# Reading a Helical Surface Through One Aspartate

What does a binder do with an acidic side chain on a helical surface? One aspartate on this target sits among other acidic residues, with an arginine and a greasy patch close by, so a good partner must handle charge and oil together. The target is a DUF3077 domain-containing protein from *Pseudomonas*, and the "DUF" marks a domain of unknown function. The binder is an antibody Fv, made of the paired domains VH and VL.

Target sequence: MELRPRRETGLFSLSPGTDAEALMANASEDLLSISVIACDLADDLHGSRRSVALALSRMADGVRLMVEGMLDHIEVRSVKAKP

Starting design, VH then VL: VH: QVQLPESGPRLVKPSETLSLTCSVSGESVSIPRNYWTWIRQHPGKGLEWIGNILGPGVTYYSPSLKTRLTISIDTSKNQFYLRLNSATAADTAVYYCARMRLYIDSSGNYYRRMDVWGQGTTVTVSS VL: DIVMTQSPLSLPVTPGEPASISCRSSQSLLRDDVNNLLDWYLQKPGQSPQLLIYLASNRFSGVPDRFSGSGSGTYFTLKISRVEAEDVGVYYCMQNLQKLLTFGQGTKVEIK

A model of the two together, with the target as the first chain:
């Protein structure tokens, strides 16, 4: 099943020649930053609000691990594909 | 491995700005898990936390210094900085930079610890 | 602010004997009923501080097993089972529960 978003691509435009590996590395770093900042926020919170902040941290880290897995996959494919 | 040498003027005149640099080697200053930290020690006294900056640029300052304090990062030079405006003799101390790093254990619990320290630089505020 | 109070402030020791330092916090350092956010540092003469113990009881890499930490909540202890000459210096406890990090006053350990 193919999902095609209706959103305008002009909100986030990629420069010509942008390396997908570099973009994923930057996304991974930003996801780690979100996870860390959510932990900082959780330090000031209690109860259900603290639980929400920690859930945000875990979600960001989960997506980060997926991006890291794709980066590992691309590196393996790139090495094998370059004779 | 990671090293954090401090540098800056050893003598600062009262009312001037105390400015120090911590040069980070062995890893990027922008690493998101790291809290780049300033700590000082007054002559014959204990340790006092001044503030820190997280790799993405979020700052936390000691309430007693907050109105005079700026901590910043320069990713191109791989350095972070301390600026303390309106210096007085009470600011005379040894200043340390340190790395506080976030860790997550196998159960998903998080914690932070200061595991790398610079060697310290003495700053005297005097006429 | 979380106030950290160490005792004693001066601890003369004889090499080979045990030593004990206590640290009391003005509020509990136990987070989520799991971790006590209390660290111990040693500042040897003429050196910068070094991490000894984190999370109240975990020895940092390279720290000899004669050092042990214990306690929970508001009361913590650092023990040295057999003091050696290289253990002299000032020991600090530090709470890491709040963003405003605070240290104890320090305990100066010296050979008598």
């Amino acid at each position: 099943m193919e999902l095609r978003p209706r959103r305008e691509t002009g909100l986030f435009s990629l420069s010509p020649g942008t390396d997908a590996e570099a973009l994923m590395a930057n996304a991974s770093e930003d996801l780690l930053s979100i996870s860390v900042i959510a932990c900082d926020l959780a330090d000031d919170l209690h109860g259900s609000r603290r639980s929400v902040a920690l859930a945000l941290s875990r979600m960001a880290d989960g997506v980060r691990l997926m991006v890291e897995g794709m980066l590992d996959h691309i590196e393996v494919r790139s090495v094998k594909a370059k004779p | 491995q990671v090293q954090l040498p401090e540098s800056g003027p050893r003598l600062v005149k009262p009312s001037e700005t105390l400015s120090l640099t911590c040069s980070v080697s062995g890893e990027s200053v922008s690493i998101p898990r790291n809290y780049w930290t300033w700590i000082r020690q007054h002559p014959g006294k204990g340790l006092e936390w001044i503030g820190n900056i997280l790799g993405p640029g979020v700052t936390y300052y000691s309430p007693s210094l907050k109105t005079r304090l700026t901590i910043s990062i320069d990713t191109s030079k791989n350095q972070f900085y301390l600026r303390l405006n309106s210096a007085t003799a009470a600011d005379t101390a040894v200043y340390y930079c340190a790395r506080m790093r976030l860790y997550i254990d196998s159960s998903g619990n998080y914690y932070r610890r200061m595991d790398v320290w610079g060697q310290g630089t003495t700053v005297t505020v005097s006429s | 602010d979380i106030v950290m109070t160490q005792s004693p402030l001066s601890l003369p020791v004889t090499p080979g004997e045990p030593a004990s330092i206590s640290c009391r916090s003005s509020q509990s350092l136990l987070r989520d009923d799991v971790n006590n956010l209390l660290d111990w540092y040693l500042q040897k003469p003429g050196q910068s501080p070094q991490l000894l113990i984190y999370l109240a009881s975990n020895r940092f890499s390279g720290v000899p097993d004669r050092f042990s930490g214990s306690g929970s909540g508001t009361y913590f202890t650092l023990k040295i089972s057999r003091v050696e000459a290289e253990d002299v210096g000032v020991y600090y406890c530090m709470q890491n529960l709040q963003k405003l990090l605070t240290f104890g006053q320090g305990t100066k350990v010296e050979i008598k």

Residue numbers simply count along each chain as shown. Every structure and every change in binding described here is computed by a model that judges predicted interfaces; nothing has been measured.

The aspartate is the target's Asp40. In the starting model it meets VH Tyr35, Tyr60 and Arg112 and VL Lys99. Nearby, VH Tyr110 packs against the target's Cys39 and Leu54 and hydrogen-bonds to its Asp43 and Arg50. VH Leu54, Val58 and Leu102 cover the oily side, at the target's Val36 and Ile37. Each step below makes its changes to the working design, the best found so far.

## 1. VH S30N/Y35T with VL R31G/D32N

What if the first loops of both chains change at once, S30N/Y35T in CDR-H1 and R31G/D32N in CDR-L1? The variant is predicted to bind far more weakly, so the working design stays as it was. Tyr35 had packed on the target's Val36 and Asp40 and hydrogen-bonded to Asp40, while VL Arg31 and Asp32 had formed salt bridges with the target's Asp43 and Arg50. The model finds no dependable placement for the variant, so its new contacts cannot be read. Losing an aromatic ring and two charges together may explain the drop, but no single change can be blamed.

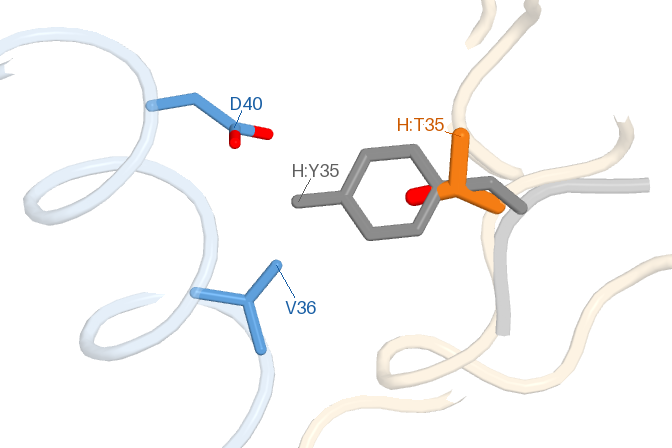
Close-up of VH Y35T, with the old side chain in gray, the new one in orange and the target's Val36 and Asp40 in blue. In every panel, a dashed line is a polar contact in that particular model; the text counts only contacts that most of the models share.

## 2. VH R33W with VL R31L

Two arginines sit near arginines of the target: what follows if both become hydrophobic, through VH R33W in CDR-H1 and VL R31L in CDR-L1? This version scores far below the working design, which is kept. VH Arg33 had packed on the target's Leu32 with the like-charged Arg64 close by. VL Arg31 had faced the like-charged Arg50 but also paired with Asp43. Again no trustworthy pose emerges, so the contacts cannot say which change matters more.

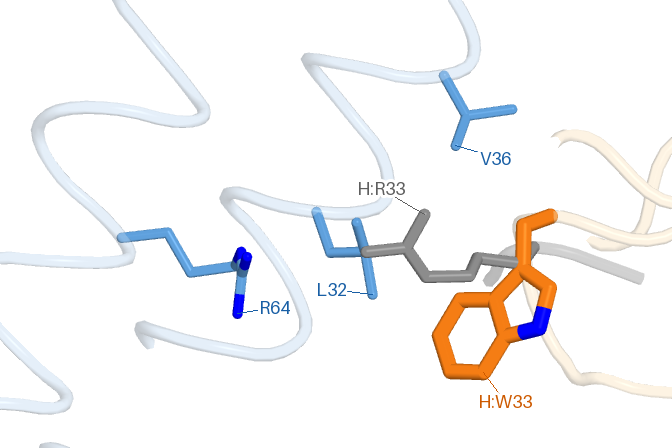
Close-up of VH R33W, with the target's Leu32, Val36 and Arg64.

## 3. VH L54D/Y60M/Y110D with VL R31L

How does the site respond to VH L54D/Y60M in CDR-H2, Y110D in CDR-H3 and VL R31L in CDR-L1? Far more weakly, the model predicts, and the changes are dropped. Leu54 had packed on the target's Val36, Tyr60 had hydrogen-bonded to Asp40, and Tyr110 had joined Cys39, Asp43, Arg50 and Leu54. The variant has no reliable pose. A likely part of the trouble is charge: two new aspartates arrive at an already acidic surface, while an arginine leaves.

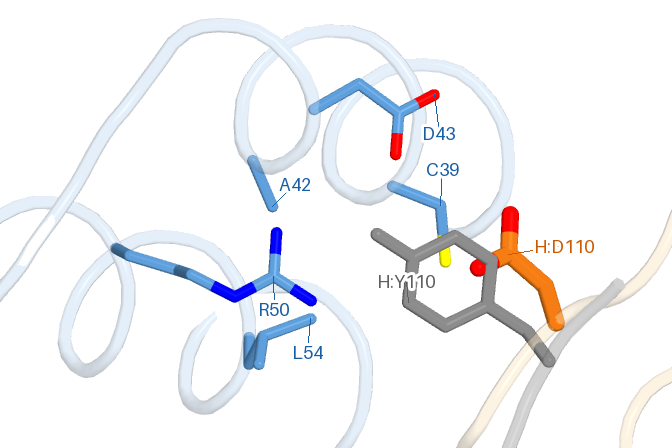
Close-up of VH Y110D laid onto the earlier design's pose, with the target's Cys39, Ala42, Asp43, Arg50 and Leu54.

## 4. VH V58Y/L102Q

Both of these residues lie over the oily side of the site: what do V58Y in CDR-H2 and L102Q in CDR-H3 do there? The pair is predicted to bind more tightly, and both changes carry forward. Val58 had packed on the target's Ile37, whereas Tyr58 makes no steady contact in this model. Gln102 keeps Leu102's packing on Val36 and adds Cys39. VL Lys99 also gains a salt bridge with Asp40, as VH Arg112 gives up its own. Perhaps a polar side chain suits this mixed edge, though the two changes are not separated.

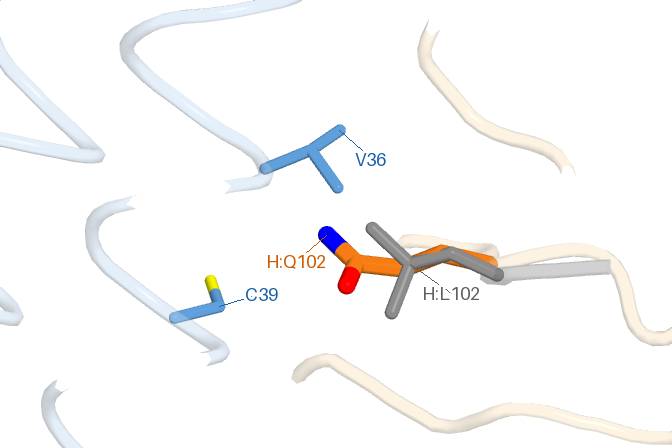
Close-up of VH L102Q, with the target's Val36 and Cys39.

## 5. VH D105T/S107N/Y110W with VL N35E

Is one large aromatic as good as another at the center of CDR-H3? Y110W asks this, alongside D105T/S107N in the same loop and VL N35E in CDR-L1. The answer scores far below the working design, which remains unchanged. Trp110 still packs on the target's Cys39, Asp43 and Leu54, but Tyr110's hydrogen bonds to Asp43 and Arg50 are gone. The other three positions touch nothing steadily before or after, so the lost hydrogen bonds are the natural suspect, not a proven cause.

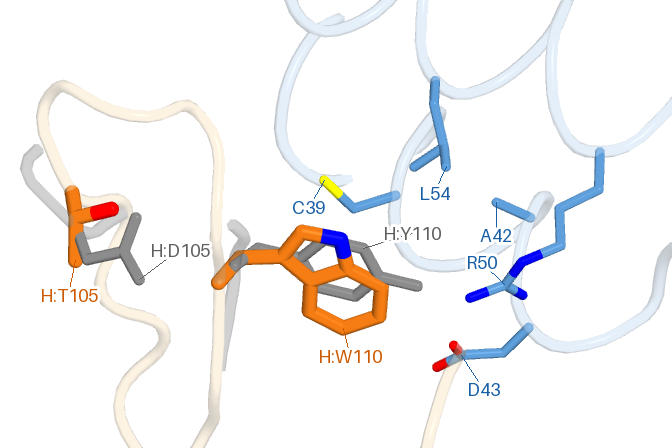
Close-up of VH Y110W and D105T, with the target's Cys39, Ala42, Asp43, Arg50 and Leu54.

## 6. VH R33S/Y110M

Could a flexible, greasy methionine stand in for that tyrosine, with R33S made in CDR-H1 as well? R33S/Y110M is predicted to bind far more weakly and is set aside. Met110 keeps only the packing on the target's Cys39, losing Leu54 and both hydrogen bonds. Ser33 grazes Leu32, where Arg33 had packed. VL Arg31 picks up a salt bridge with Asp43, which evidently does not make up the difference. Smaller reach and lost polarity plausibly both contribute.

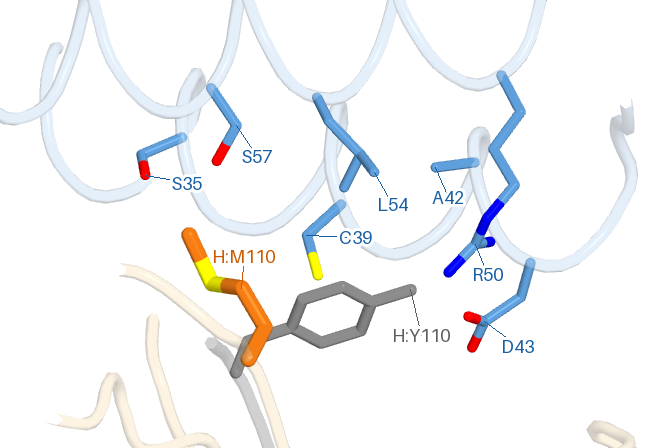
Close-up of VH Y110M, with the target's Ser35, Cys39, Ala42, Asp43, Arg50, Leu54 and Ser57.

## 7. VH P56N/Q102L

What if residue 102 returns to leucine while CDR-H2 takes P56N? P56N/Q102L scores below the working design, so Gln102 and Pro56 stay. Leu102 packs on the target's Val36 but no longer on Cys39. Asn56 gains a hydrogen bond to Ser33, where Pro56 had made only slight contact, and VH Arg112 regains its salt bridge with Asp40. Against that, VL Lys99 loses its salt bridge with Asp40. Contacts are traded in both directions, and they do not settle which change costs more.

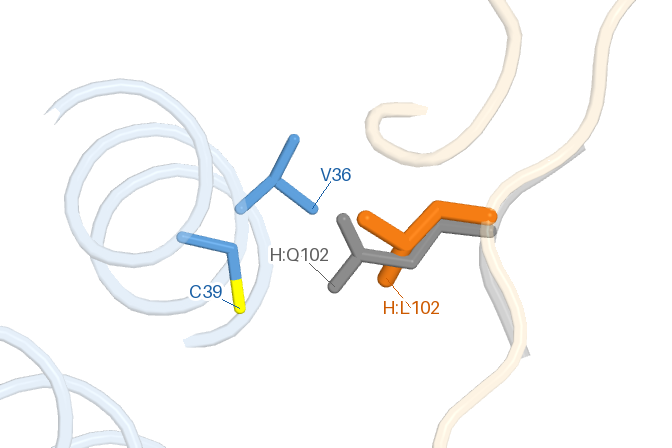
Close-up of VH Q102L, with the target's Val36 and Cys39.

## 8. VH I104L/Y110V

How much of Tyr110's role can a small, branched side chain fill, with I104L altering the same CDR-H3 loop? With I104L/Y110V, binding is predicted to be weaker, and neither change is kept. Val110 retains packing on the target's Cys39 but loses Leu54 and the hydrogen bonds to Asp43 and Arg50. Ile104 had only brushed Asp61, and Leu104 has no steady contact. The likelier reason is that valine is small and cannot hydrogen-bond through its side chain.

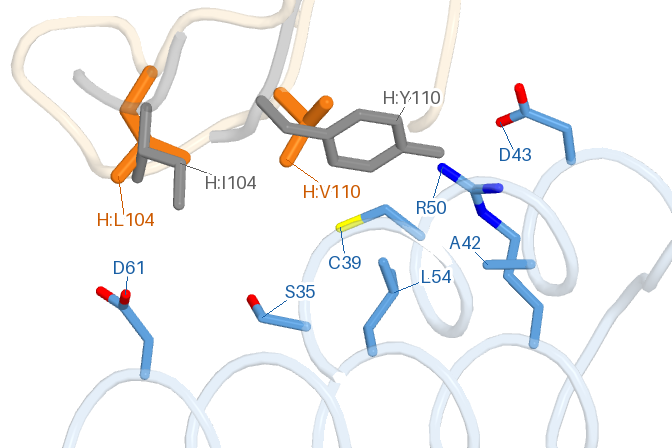
Close-up of VH Y110V and I104L, with the target's Ser35, Cys39, Ala42, Asp43, Arg50, Leu54 and Asp61.

## 9. VH Y60R/M100L with VL N96S/L100P

What does a positive charge do beside the acidic cluster, when Y60R enters CDR-H2 together with M100L in CDR-H3 and N96S/L100P in CDR-L3? This combination scores above the working design, and all four changes carry forward. Tyr60 had no steady contact by this point. Arg60 forms salt bridges with the target's Asp40 and Asp44, and its side chain hydrogen-bonds to the backbone of Asp40. The other three positions make no steady contact before or after. Opposite charge is a reasonable explanation, though the partners could help indirectly.

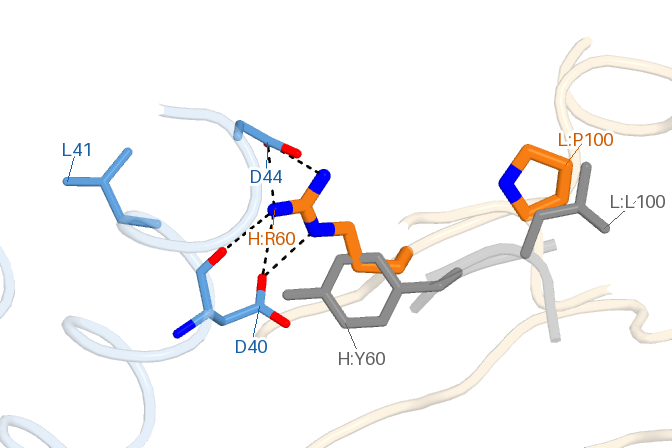
Close-up of VH Y60R and VL L100P, with the target's Asp40, Leu41 and Asp44.

## 10. VH Y35F/G55S

Does Tyr35 need its hydroxyl? Y35F removes it, while G55S changes CDR-H2. The variant scores about level with the working design, which is retained. Phe35 still packs on the target's Val36 and Asp40 but loses the hydrogen bond to Asp40, and Ser55 touches nothing steadily. The aromatic ring may therefore matter more here than the hydroxyl.

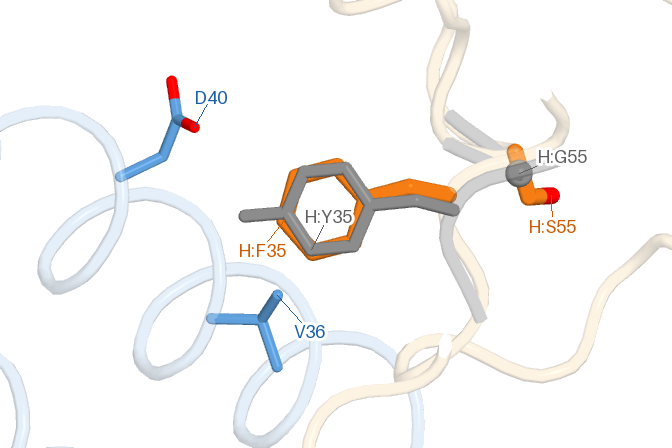
Close-up of VH Y35F and G55S, with the target's Val36 and Asp40.

## 11. VH Y35F with VL Q98K

And if the same Y35F comes with a different partner, Q98K in CDR-L3? Predicted binding is again essentially unchanged, and the working design stands. Phe35 repeats its packing on the target's Val36 and Asp40 without the hydrogen bond, while residue 98 has no steady contact as either glutamine or lysine. Ring packing appears to be enough in both settings.

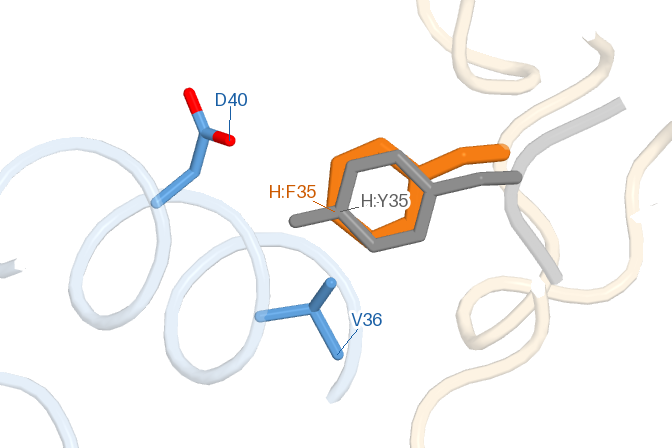
Close-up of VH Y35F, with the target's Val36 and Asp40.

## 12. VH Y35W/Y110I

What if residue 35 takes a larger ring and residue 110 a purely aliphatic side chain? Y35W/Y110I is predicted to bind more weakly, so both tyrosines remain. Trp35 packs on the target's Val36 and Asp40 but loses the hydrogen bond. Ile110 keeps Cys39 and gives up Leu54, Asp43 and Arg50. The lost polar contacts at 110 fit the result, but Trp35 cannot be cleared of blame.

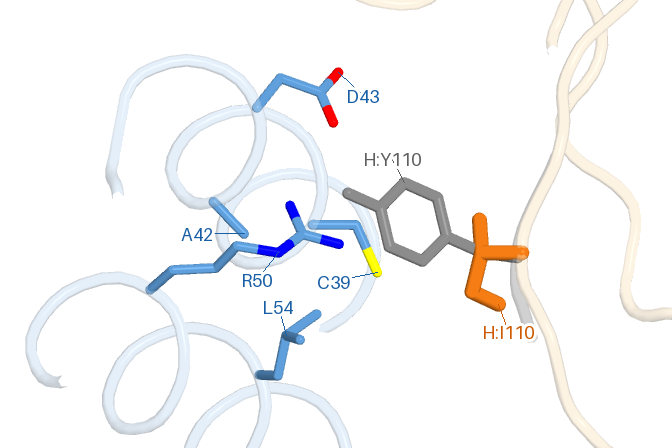
Close-up of VH Y110I, with the target's Cys39, Ala42, Asp43, Arg50 and Leu54.

## 13. VH S30K/R60S

Can a positive charge be moved, adding one with S30K in CDR-H1 and removing one with R60S in CDR-H2? The result scores about the same as the working design, which is kept. Lys30 packs on the target's Glu29 and forms a salt bridge with it. Ser60 loses every steady contact, including the salt bridges with Asp40 and Asp44. One attraction may offset the other, or Arg60 may matter less than its contacts suggest.

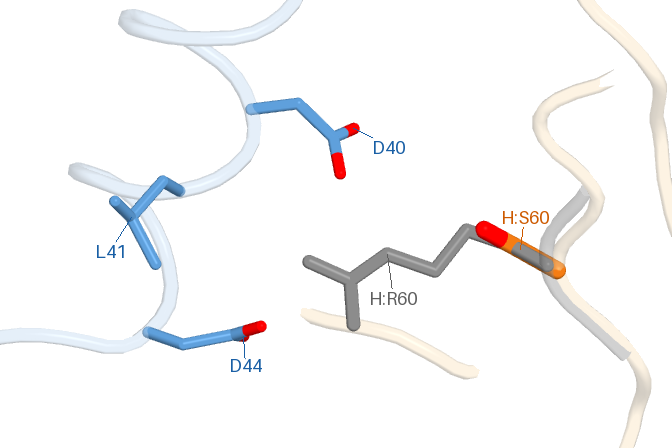
Close-up of VH R60S, with the target's Asp40, Leu41 and Asp44.

## 14. VH Q102E with VL K99Y

What happens when Q102E in CDR-H3 adds a negative charge and K99Y in CDR-L3 takes away a positive one? This pair scores far below the working design and goes no further. Glu102 packs on the target's Val36 but not Cys39. Tyr99 packs on and hydrogen-bonds to Asp40, yet Lys99's salt bridges with Asp40 and Asp43 are gone. Both changes shift charge the wrong way for an acidic surface, a plausible reason that leaves their shares unknown.

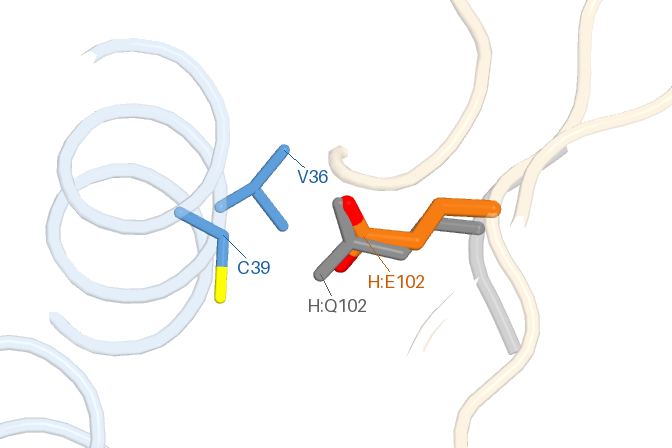
Close-up of VH Q102E, with the target's Val36 and Cys39.

## 15. VH R33K/Q102S/Y110W/R112L

How do four VH changes act together, R33K in CDR-H1 and Q102S/Y110W/R112L in CDR-H3? They are predicted to bind far more weakly, and the working design is untouched. Lys33 and Ser102 each just graze the target's Val36. Trp110 packs on Cys39, Asp40 and Asp43 but makes neither of Tyr110's hydrogen bonds, and Leu112 loses Arg112's salt bridge with Asp43. Lost polar and charged contacts probably weigh heavily, in proportions that cannot be assigned.

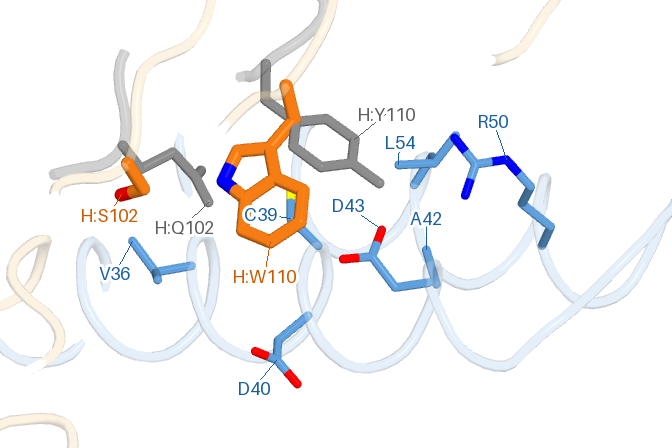
Close-up of VH Y110W and Q102S, with the target's Val36, Cys39, Asp40, Ala42, Asp43, Arg50 and Leu54.

## 16. VH Y35N with VL R31T

If residue 35 stays polar but loses its ring, through Y35N, and VL takes R31T, what is left? Very little: the variant scores far below the working design and is rejected. Asn35 only skims the target's Asp40, and Thr31 only skims Arg50. The whole pose shifts, and VH Pro32 loses its packing on Glu29 and Ser33. Asparagine lacks the aromatic surface of tyrosine, which may be why it fails to hold the site, although R31T shares the suspicion.

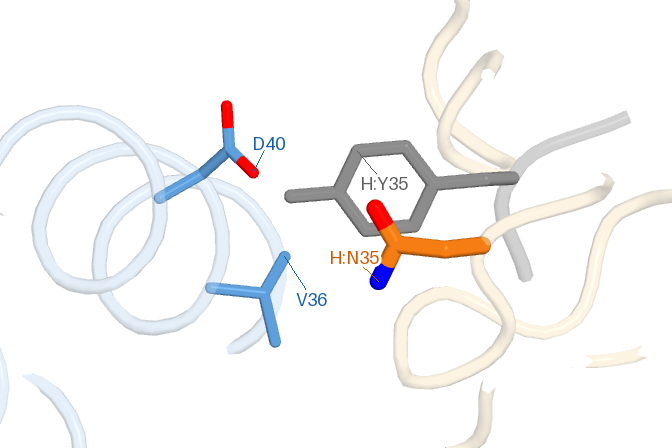
Close-up of VH Y35N, with the target's Val36 and Asp40.

## 17. VH Y35A with VL R31T

And if residue 35 shrinks to almost nothing, with Y35A beside the same R31T? Predicted binding is again far weaker, and the working design holds. Ala35 has no steady contact with the target, and the pose shifts as it did with asparagine. VH Arg33 finds a salt bridge with the target's Asp61, without rescuing the result. Missing aromatic bulk fits both variants, but R31T is present each time.

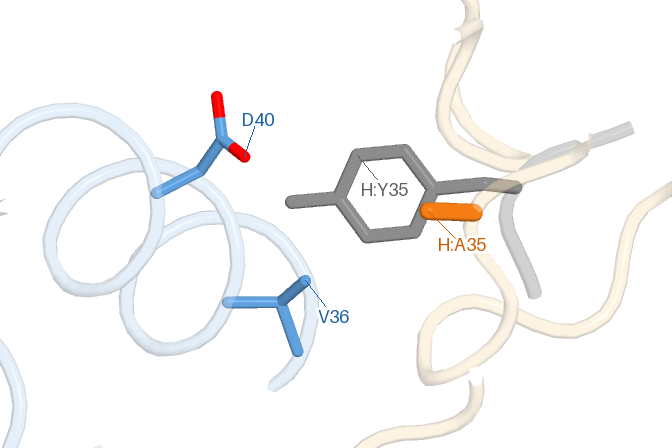
Close-up of VH Y35A, with the target's Val36 and Asp40.

## The design that stands

The overall best is the working design formed in step 9. It carries VH V58Y/Y60R/M100L/L102Q and VL N96S/L100P, and it is predicted to bind far more tightly than the starting design.

Final design, VH then VL: VH: QVQLPESGPRLVKPSETLSLTCSVSGESVSIPRNYWTWIRQHPGKGLEWIGNILGPGYTRYSPSLKTRLTISIDTSKNQFYLRLNSATAADTAVYYCARLRQYIDSSGNYYRRMDVWGQGTTVTVSS VL: DIVMTQSPLSLPVTPGEPASISCRSSQSLLRDDVNNLLDWYLQKPGQSPQLLIYLASNRFSGVPDRFSGSGSGTYFTLKISRVEAEDVGVYYCMQSLQKPLTFGQGTKVEIK

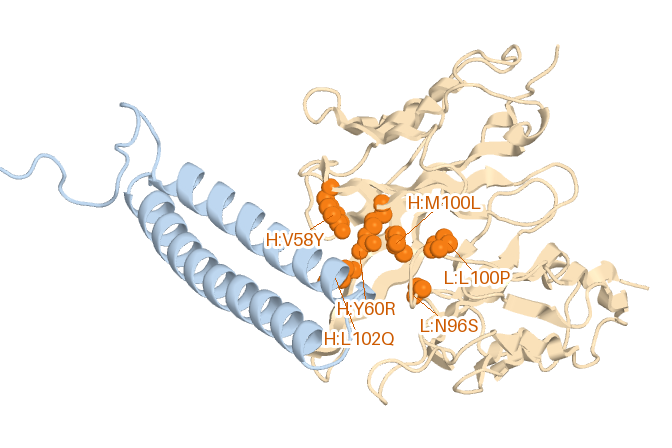
The whole final complex, with the target in pale blue, the binder in pale orange and the side chains that differ from the start as orange spheres.

## What this target wants from a binder

Which positions carry the interface? The predictions favor VH Tyr110 most consistently. Aspartate, tryptophan, methionine, valine and isoleucine all appear in weaker variants, and wherever the pose can be read, the hydrogen bonds to the target's Asp43 and Arg50 are lost. The position seems to want a ring and a polar group together, though other changes were always present.

At VH 35, the predictions favor an aromatic ring over the target's Val36 and Asp40. Phenylalanine holds level twice, while threonine, asparagine and alanine appear only in much weaker variants. Tryptophan remains uncertain, because it was tried only alongside a change at 110.

At VH 102, glutamine is the favored choice, packing on Val36 and Cys39. Leucine, glutamate and serine all come with weaker predictions, but never alone.

Around the target's Asp40, Asp43 and Asp44, positive side chains make sense: VL Lys99, VH Arg112 and VH Arg60. Arg60 is the least certain, since serine there holds level when Lys30 is added. Changes at VH Arg33 and VL Arg31 also accompany large losses, yet neither was tested alone, and both sit near like charges on the target.

What should be avoided? The predictions speak against adding negative charge near the acidic cluster, trading Tyr110 for a side chain that only packs, and stripping the ring from residue 35.